Target, a DUF551 domain-containing protein from Morganellaceae: MMDRLTPLGTPIKWTNVKDGLPEIDTPVLVLSNGFQKIGFYYPENEDDKTTFINDEHLWEVLTEVTHWMYLPDYPDDMEQES

Starting antibody Fv: VH: QVQLQQSGAELVKPGASVKLSCKASGYTFTNHYIYWVKQRPGQGLEWIGEIYPQIGTTNFNEKFKSKATLTVDKSSSTAYMQLSSLTSEDSAVYYCTRLDPRNYWGQGTLVTVSA VL: DIQMTQSPASLSVSVGETVTITCRASENIDDFLAWYQQKQGKSPQLLVYAASRLYDGVPSRFSGSGSGTQYSLKINSLQSEDFGSYYCQHVYSKPLTFGGGTKLEIK

Structure prediction before any mutation:
Amino acid sequence: MMDRLTPLGTPIKWTNVKDGLPEIDTPVLVLSNGFQKIGFYYPENEDDKTTFINDEHLWEVLTEVTHWMYLPDYPDDMEQES
Amino acid sequence: QVQLQQSGAELVKPGASVKLSCKASGYTFTNHYIYWVKQRPGQGLEWIGEIYPQIGTTNFNEKFKSKATLTVDKSSSTAYMQLSSLTSEDSAVYYCTRLDPRNYWGQGTLVTVSA
Amino acid sequence: DIQMTQSPASLSVSVGETVTITCRASENIDDFLAWYQQKQGKSPQLLVYAASRLYDGVPSRFSGSGSGTQYSLKINSLQSEDFGSYYCQHVYSKPLTFGGGTKLEIK
């Protein structure tokens, strides 16, 4: 079982991009110029560690991304129209 | 390989409804918006709306808000668009697409509305 | 709604020529503009995003430029596989409006 939040509200830890990078195609919370944004890691080449694309605005390149973390899971009690 | 496989062509009568499908494969379906686009001959491309499969939230072009209904089935990784009260103006090719961060398009579904 | 005015509506050109297609937005779109190519009978394919960033796998003879309300797609040394229709789309705000298209025919 993968849990991005620890029980009872233990703080989620930011990962510095120098210490690790998320998988591509996975939305993550990032710090871009100090602002929290949701984005995708989208390296322009094999050595690119910092290019992210804003999930909240199509193809906006997020600059100065320093940290990231996984998003929390959605609540269990959400309803979905069929 | 990422694929968006759309359902086959539809020939329908005015006033009827049709439900088009778009089956996604090769990526985590719930992580990405699915967009729907209409293309009539001579009219170019029109954005219909979008759905976020994780939670089923939608946004629509106001022009299509009463015409189109968007849903998903997460268990089959399939998005649906229902078009209601069909008229000849609804005859078009309809695409599903994932726009970002990598762009993928379905092959399109031709809908022909004819008496 | 932001309207996109695309020109020209059609062109007939020869292989090897340089082509420029333009889009004008009715208001500032801050470089939130994409260009698509659609070959006859096929789905659209992304060429350029963020006004000037070339999508992965797109030949370098394609380039996008512009800012504010005026944007261009340039095709250097046109190849026979480049014929088809081209569309701009803004992604600045919803609805995500397309330009009217440019049909590029090769003589």

The site combined strand residues F40, I53 and N54 with loop residues including D25, P27, Y42, E44, the stretch from D55 to V61, Y74 and M78. It offered both acidic groups and exposed hydrophobic side chains. Heavy- and light-chain residues carry the prefixes H: and L:, target residues have none, and numbering runs sequentially along each chain.

All structures and changes in binding described here were computed, and none was measured. Each step mutated the template, meaning the best design so far, and was compared with it.

## Step 1: H:L99P

In CDR-H3, H:L99 lay against L58 and W59 and made a backbone hydrogen bond to W59. Proline was predicted to be advantageous, and this design became the template.

H:P99 retained only the contact with L58, although later models of the template showed the backbone bond to W59 again. The contacts did not explain the gain, but proline may have steadied the loop.

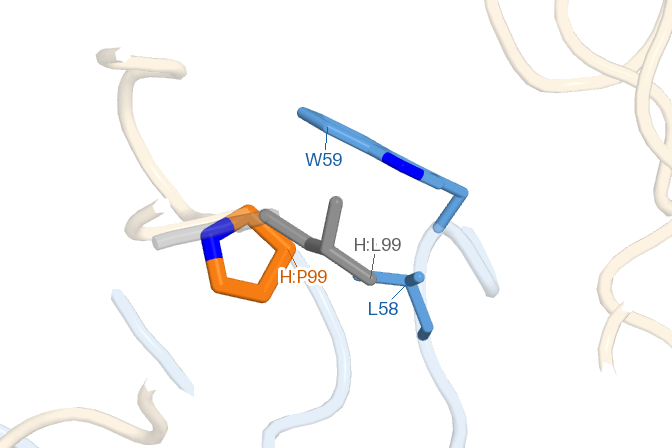
H:L99P beside L58 and W59, with the old side chain gray, the new one orange and target residues blue. Dashes in these pictures mark polar contacts in a single prediction; the text follows the consensus of the predictions, so the two can differ.

## Step 2: H:R98H + L:V91L

H:R98 in CDR-H3 formed a salt bridge with D25. L:V91 in CDR-L3 touched L58 and W59, and its backbone hydrogen-bonded to H57. The double mutant was predicted to bind more weakly and was set aside.

Histidine made no stable target contact, while leucine kept the packing but lost the bond to H57. H:H32 also let go of D25, which found new hydrogen bonds with H:T28 and H:N31. Losing the salt bridge was a plausible cost, but the two mutations could not be separated.

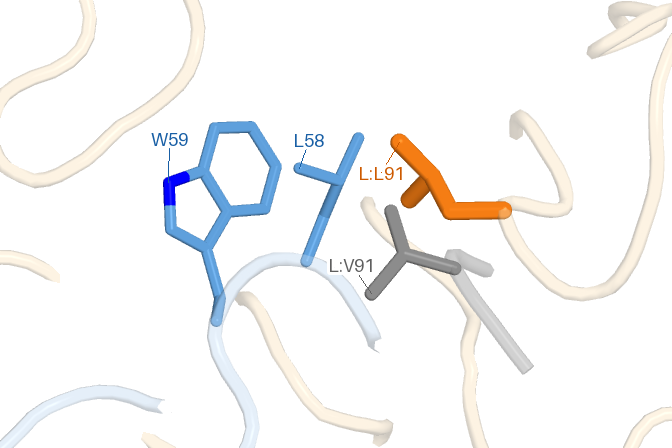
L:V91L with target residues L58 and W59.

## Step 3: L:F32Y

L:F32 in CDR-L1 rested against H57 and E60. Adding a hydroxyl was computed to be unfavorable, so phenylalanine stayed.

Tyrosine kept that packing and even hydrogen-bonded to E60, leaving no obvious cause in the contacts. Perhaps the new bond did not repay the cost of taking water from the hydroxyl and the carboxylate.

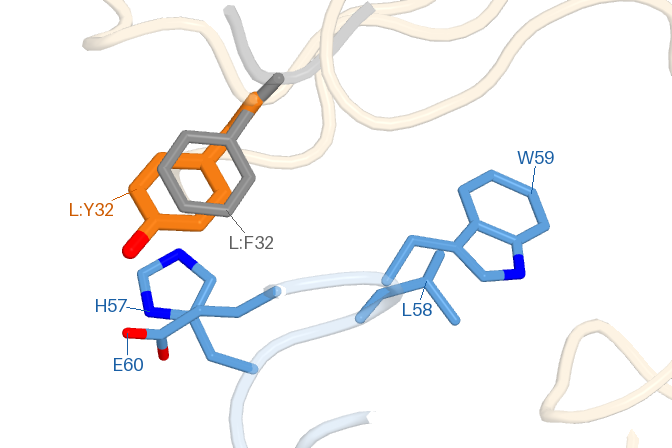
L:F32Y alongside H57, L58, W59 and E60.

## Step 4: L:Y55R

L:Y55 in CDR-L2 only grazed Y42. Arginine was predicted to be tolerated, with no clear gain, and the template stood.

The new side chain found no lasting partner. Elsewhere H:P101 reached I53, while H:Y35 and H:D100 lost touch with L58. A positive charge apparently offered little, even on an acidic target, without a carboxylate to pair with.

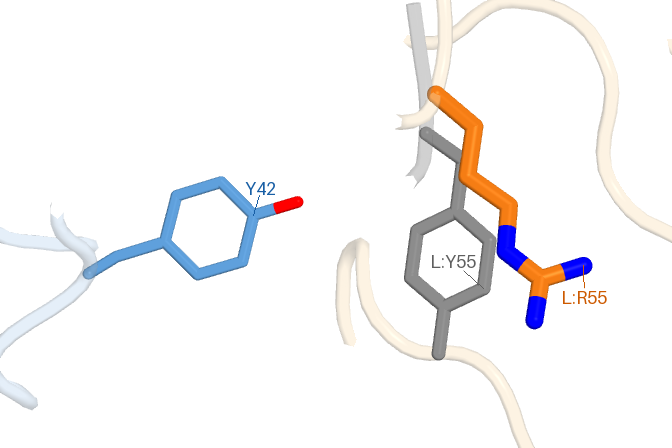
L:Y55R near Y42.

## Step 5: H:D100N

H:D100 in CDR-H3 contacted L58 and W59, with its negative charge close to that of D55. The asparagine variant was predicted to bind more tightly and became the template.

H:N100 still touched L58, no longer packed against W59, and hydrogen-bonded to the backbone of N54. Asparagine is about the size of aspartate but is neutral and can donate hydrogen bonds, so it probably relieved the repulsion while supplying a useful polar contact.

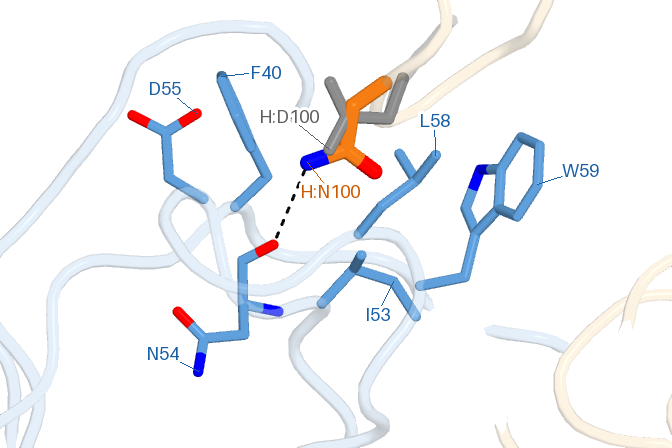
H:D100N among F40, I53, N54, D55, L58 and W59.

## Step 6: H:P99W + H:P101S

H:P99 lay against L58, with a backbone bond to W59, and H:P101, also in CDR-H3, sat on F40. Replacing both prolines was predicted to be damaging, and neither mutation was kept.

Tryptophan touched L58, but the bond to W59 was gone. Serine stayed on F40 and hydrogen-bonded to D25 and the backbone of I24, while L:Y49 gained contact with I53 and V61. A looser loop or an ill-fitting tryptophan could have outweighed these additions; the pair did not reveal which.

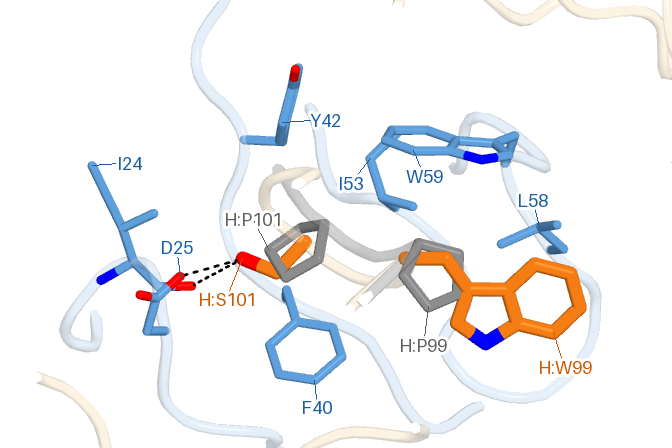
H:P99W + H:P101S with I24, D25, F40, Y42, I53, L58 and W59.

## Step 7: L:V91W

L:V91 still packed against L58 and W59 and bonded to H57 through its backbone. Tryptophan here was computed to be unfavorable and was dropped.

It preserved these interactions, and H:N100 gained a hydrogen bond to the backbone of W59, but L:Y49 lost one to E44. The contacts gave no clear explanation. Crowding beside L58 and W59 was one possibility, consistent with the leucine in step 2.

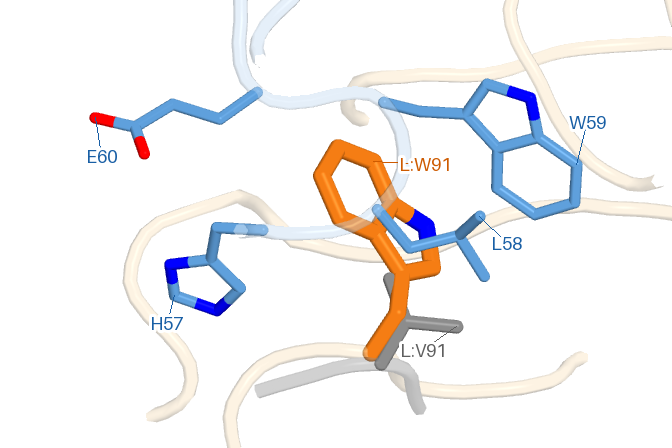
L:V91W next to H57, L58, W59 and E60.

## Step 8: H:P101R

H:P101 rested on the ring of F40. With arginine in its place, the antibody was predicted to bind far more weakly, and the template was unchanged.

The model gave no reliable placement, so new contacts could not be assigned. A long, charged side chain may have been hard to accommodate where a compact nonpolar ring had fitted.

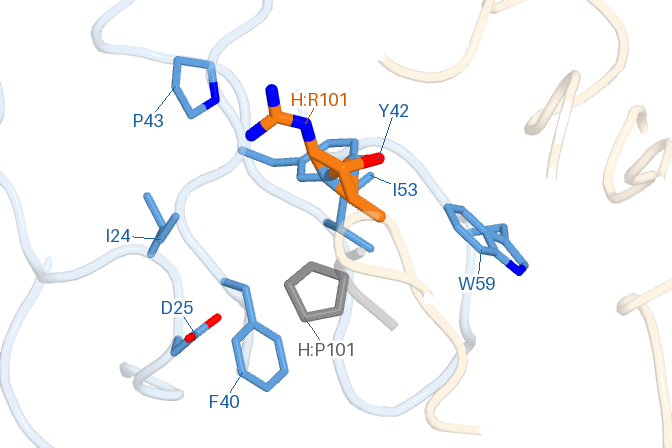
H:P101R with I24, D25, F40, Y42, P43, I53 and W59.

## Step 9: H:Y52S

H:Y52 in CDR-H2 made only glancing contact with Y74. Shrinking it to serine left predicted binding about the same, and the mutation was not adopted.

Serine had no persistent target contact, and the bond between L:Y49 and E44 disappeared. Neither that bond nor the tyrosine ring seemed essential in this template.

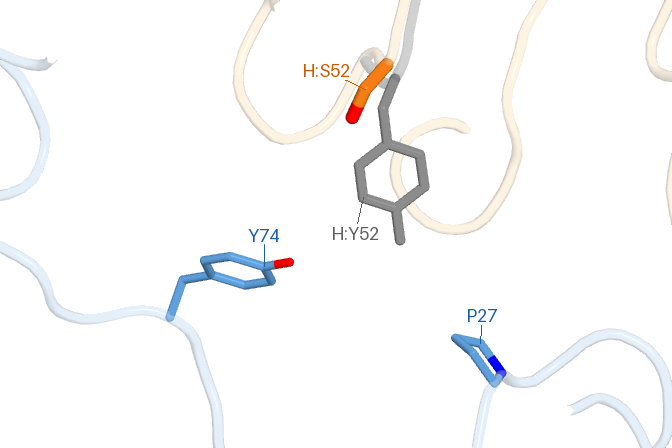
H:Y52S in relation to P27 and Y74.

## Step 10: H:P101Y

This step again replaced the proline that sat on F40. Tyrosine was predicted to be severely damaging, and proline remained.

H:Y101 packed against Y42 and I53 instead of F40, and L:Y49 lost its bond to E44. Together with the serine and arginine variants, this suggested that proline supplied a loop shape and a close fit that were hard to replace.

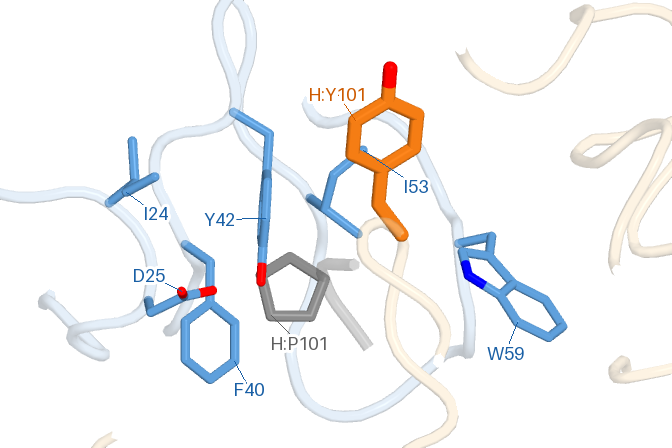
H:P101Y among I24, D25, F40, Y42, I53 and W59.

## Step 11: H:P99I + L:V91S

Both old residues touched L58. H:P99 also had its backbone bond to W59, while L:V91 packed against W59 and bonded to H57. The combination was computed to be favorable and became the template.

Isoleucine packed against both L58 and W59, without the backbone bond. Serine kept valine's interactions and added a hydrogen bond to the backbone of L58. Elsewhere H:N100 bonded to D55, H:Y33 packed against D55, and H:Y52 settled against Y74. Lost were the contacts of H:N100 with L58, L:L46 with W59, and L:Y49 with E44.

A branched hydrophobic residue on one chain and a small polar one on the other may have fitted this target loop better, but neither mutation could be credited alone.

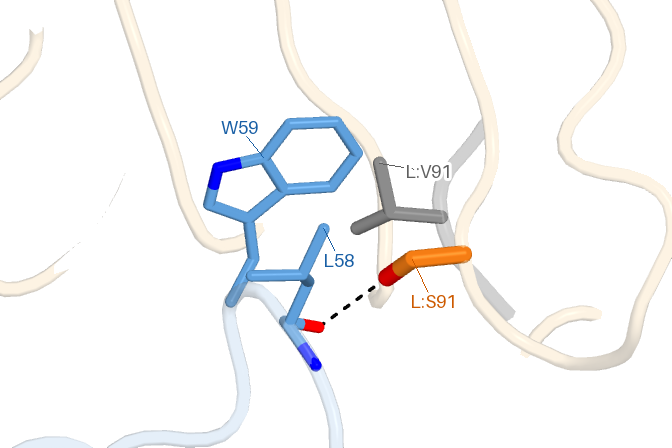
L:V91S beside L58 and W59.

## Step 12: H:N31D

H:N31 in CDR-H1 leaned on P27. Aspartate was predicted to be neutral for binding and was not carried forward.

It kept the P27 contact, although H:Y52 parted from Y74, H:N100 lost its bond to D55, and L:Y49 lost contact with V61. Packing against P27 apparently did not require the amide, and a negative charge seemed more acceptable here than at H:100.

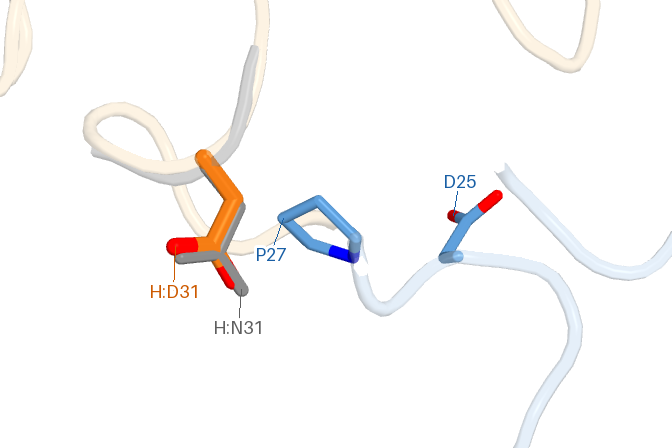
H:N31D near D25 and P27.

## Step 13: L:Y92W

L:Y92 in CDR-L3 engaged H57 through a backbone hydrogen bond. Tryptophan was predicted to be tolerated without improving on the template, so tyrosine stayed.

The bond persisted and the larger ring added no contact. An interaction made by the main chain was presumably indifferent to this exchange of aromatic side chains.

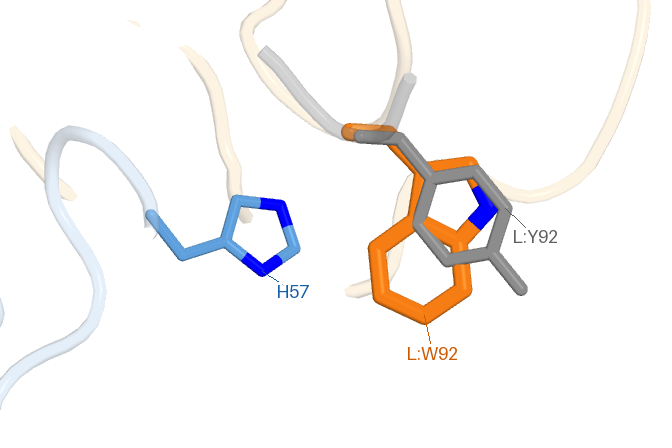
L:Y92W next to H57.

## Step 14: L:L96P

L:L96 in CDR-L3 just brushed L58. Proline was computed to be strongly unfavorable and was discarded.

It made no steady contact with the target. Meanwhile H:N100 lost its bond to D55 and H:P101 its packing against D25. So light a direct contact hardly accounted for the penalty. Proline may instead have distorted CDR-L3 or its packing with the heavy chain, disturbing CDR-H3 in turn.

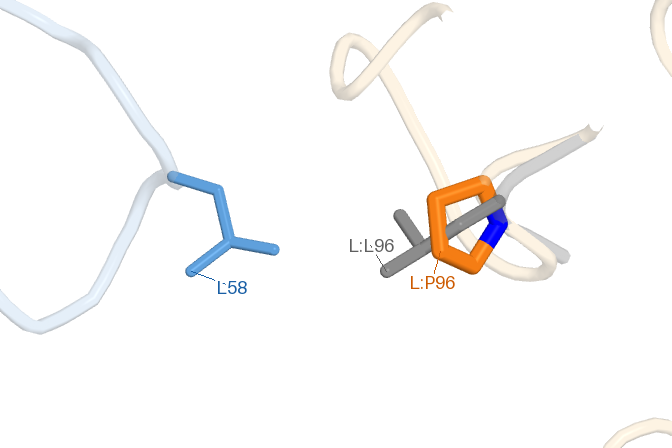
L:L96P near L58.

## Step 15: L:Q89D

L:Q89, at the base of CDR-L3, packed against W59. Predicted binding was essentially unchanged with aspartate, and the template was retained.

The shorter side chain scarcely reached W59. Other residues around that ring probably supplied enough packing to make this contact dispensable.

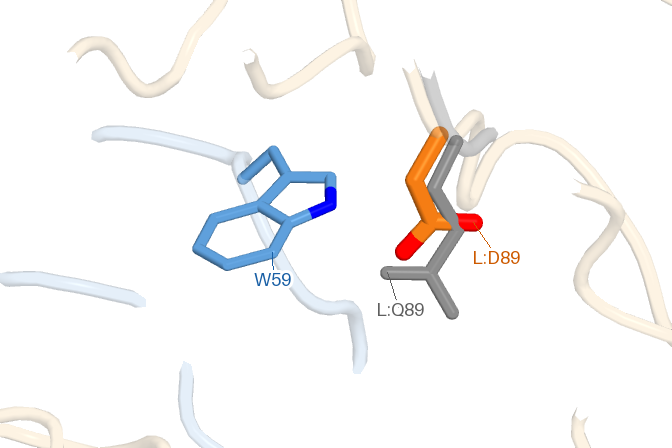
L:Q89D beside W59.

## The resulting design

The best design was the template from step 11, carrying H:L99I + H:D100N + L:V91S relative to the start. It was predicted to bind far more tightly than the starting antibody, with a confidently modelled interface.

Final sequence: VH: QVQLQQSGAELVKPGASVKLSCKASGYTFTNHYIYWVKQRPGQGLEWIGEIYPQIGTTNFNEKFKSKATLTVDKSSSTAYMQLSSLTSEDSAVYYCTRINPRNYWGQGTLVTVSA VL: DIQMTQSPASLSVSVGETVTITCRASENIDDFLAWYQQKQGKSPQLLVYAASRLYDGVPSRFSGSGSGTQYSLKINSLQSEDFGSYYCQHSYSKPLTFGGGTKLEIK

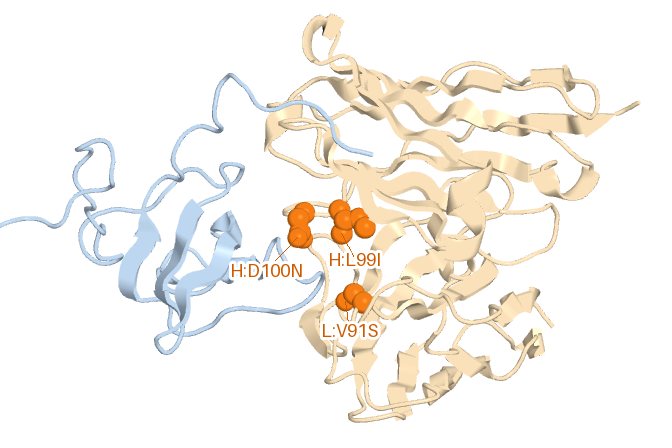
The final complex, with the target pale blue, the binder pale orange and side chains that differ from the start as orange spheres.

## What this target wants

The predictions favored a close fit around the target's H57, L58 and W59. H:I99 and L:S91 packed against L58 and W59, supported by H:Y35 at L58 and by L:A34, L:Y36, L:Y49 and L:Q89 at W59. The preferred pairing was a medium-sized hydrophobic side chain at H:99 with a small hydrogen-bonding one at L:91. The backbones of L:91 and L:92 held H57, and phenylalanine was preferred to tyrosine at L:32.

In CDR-H3, the models favored a neutral amide at H:100, facing N54 and D55, and proline at H:101, against F40. The salt bridge from H:R98 to D25 appeared worth keeping, although it was never changed alone. The one from L:R53 to E44 went untested, as did the packing of H:I55 against Y74 and M78.

The predictions argued against a negative charge beside D55, bulky replacements at H:101 or L:91, and proline at L:96. H:31, H:52, L:55, L:89 and L:92 each accepted the one substitution tried, without benefit. An extra hydrogen bond or a larger side chain was not, by itself, a reliable route to tighter predicted binding.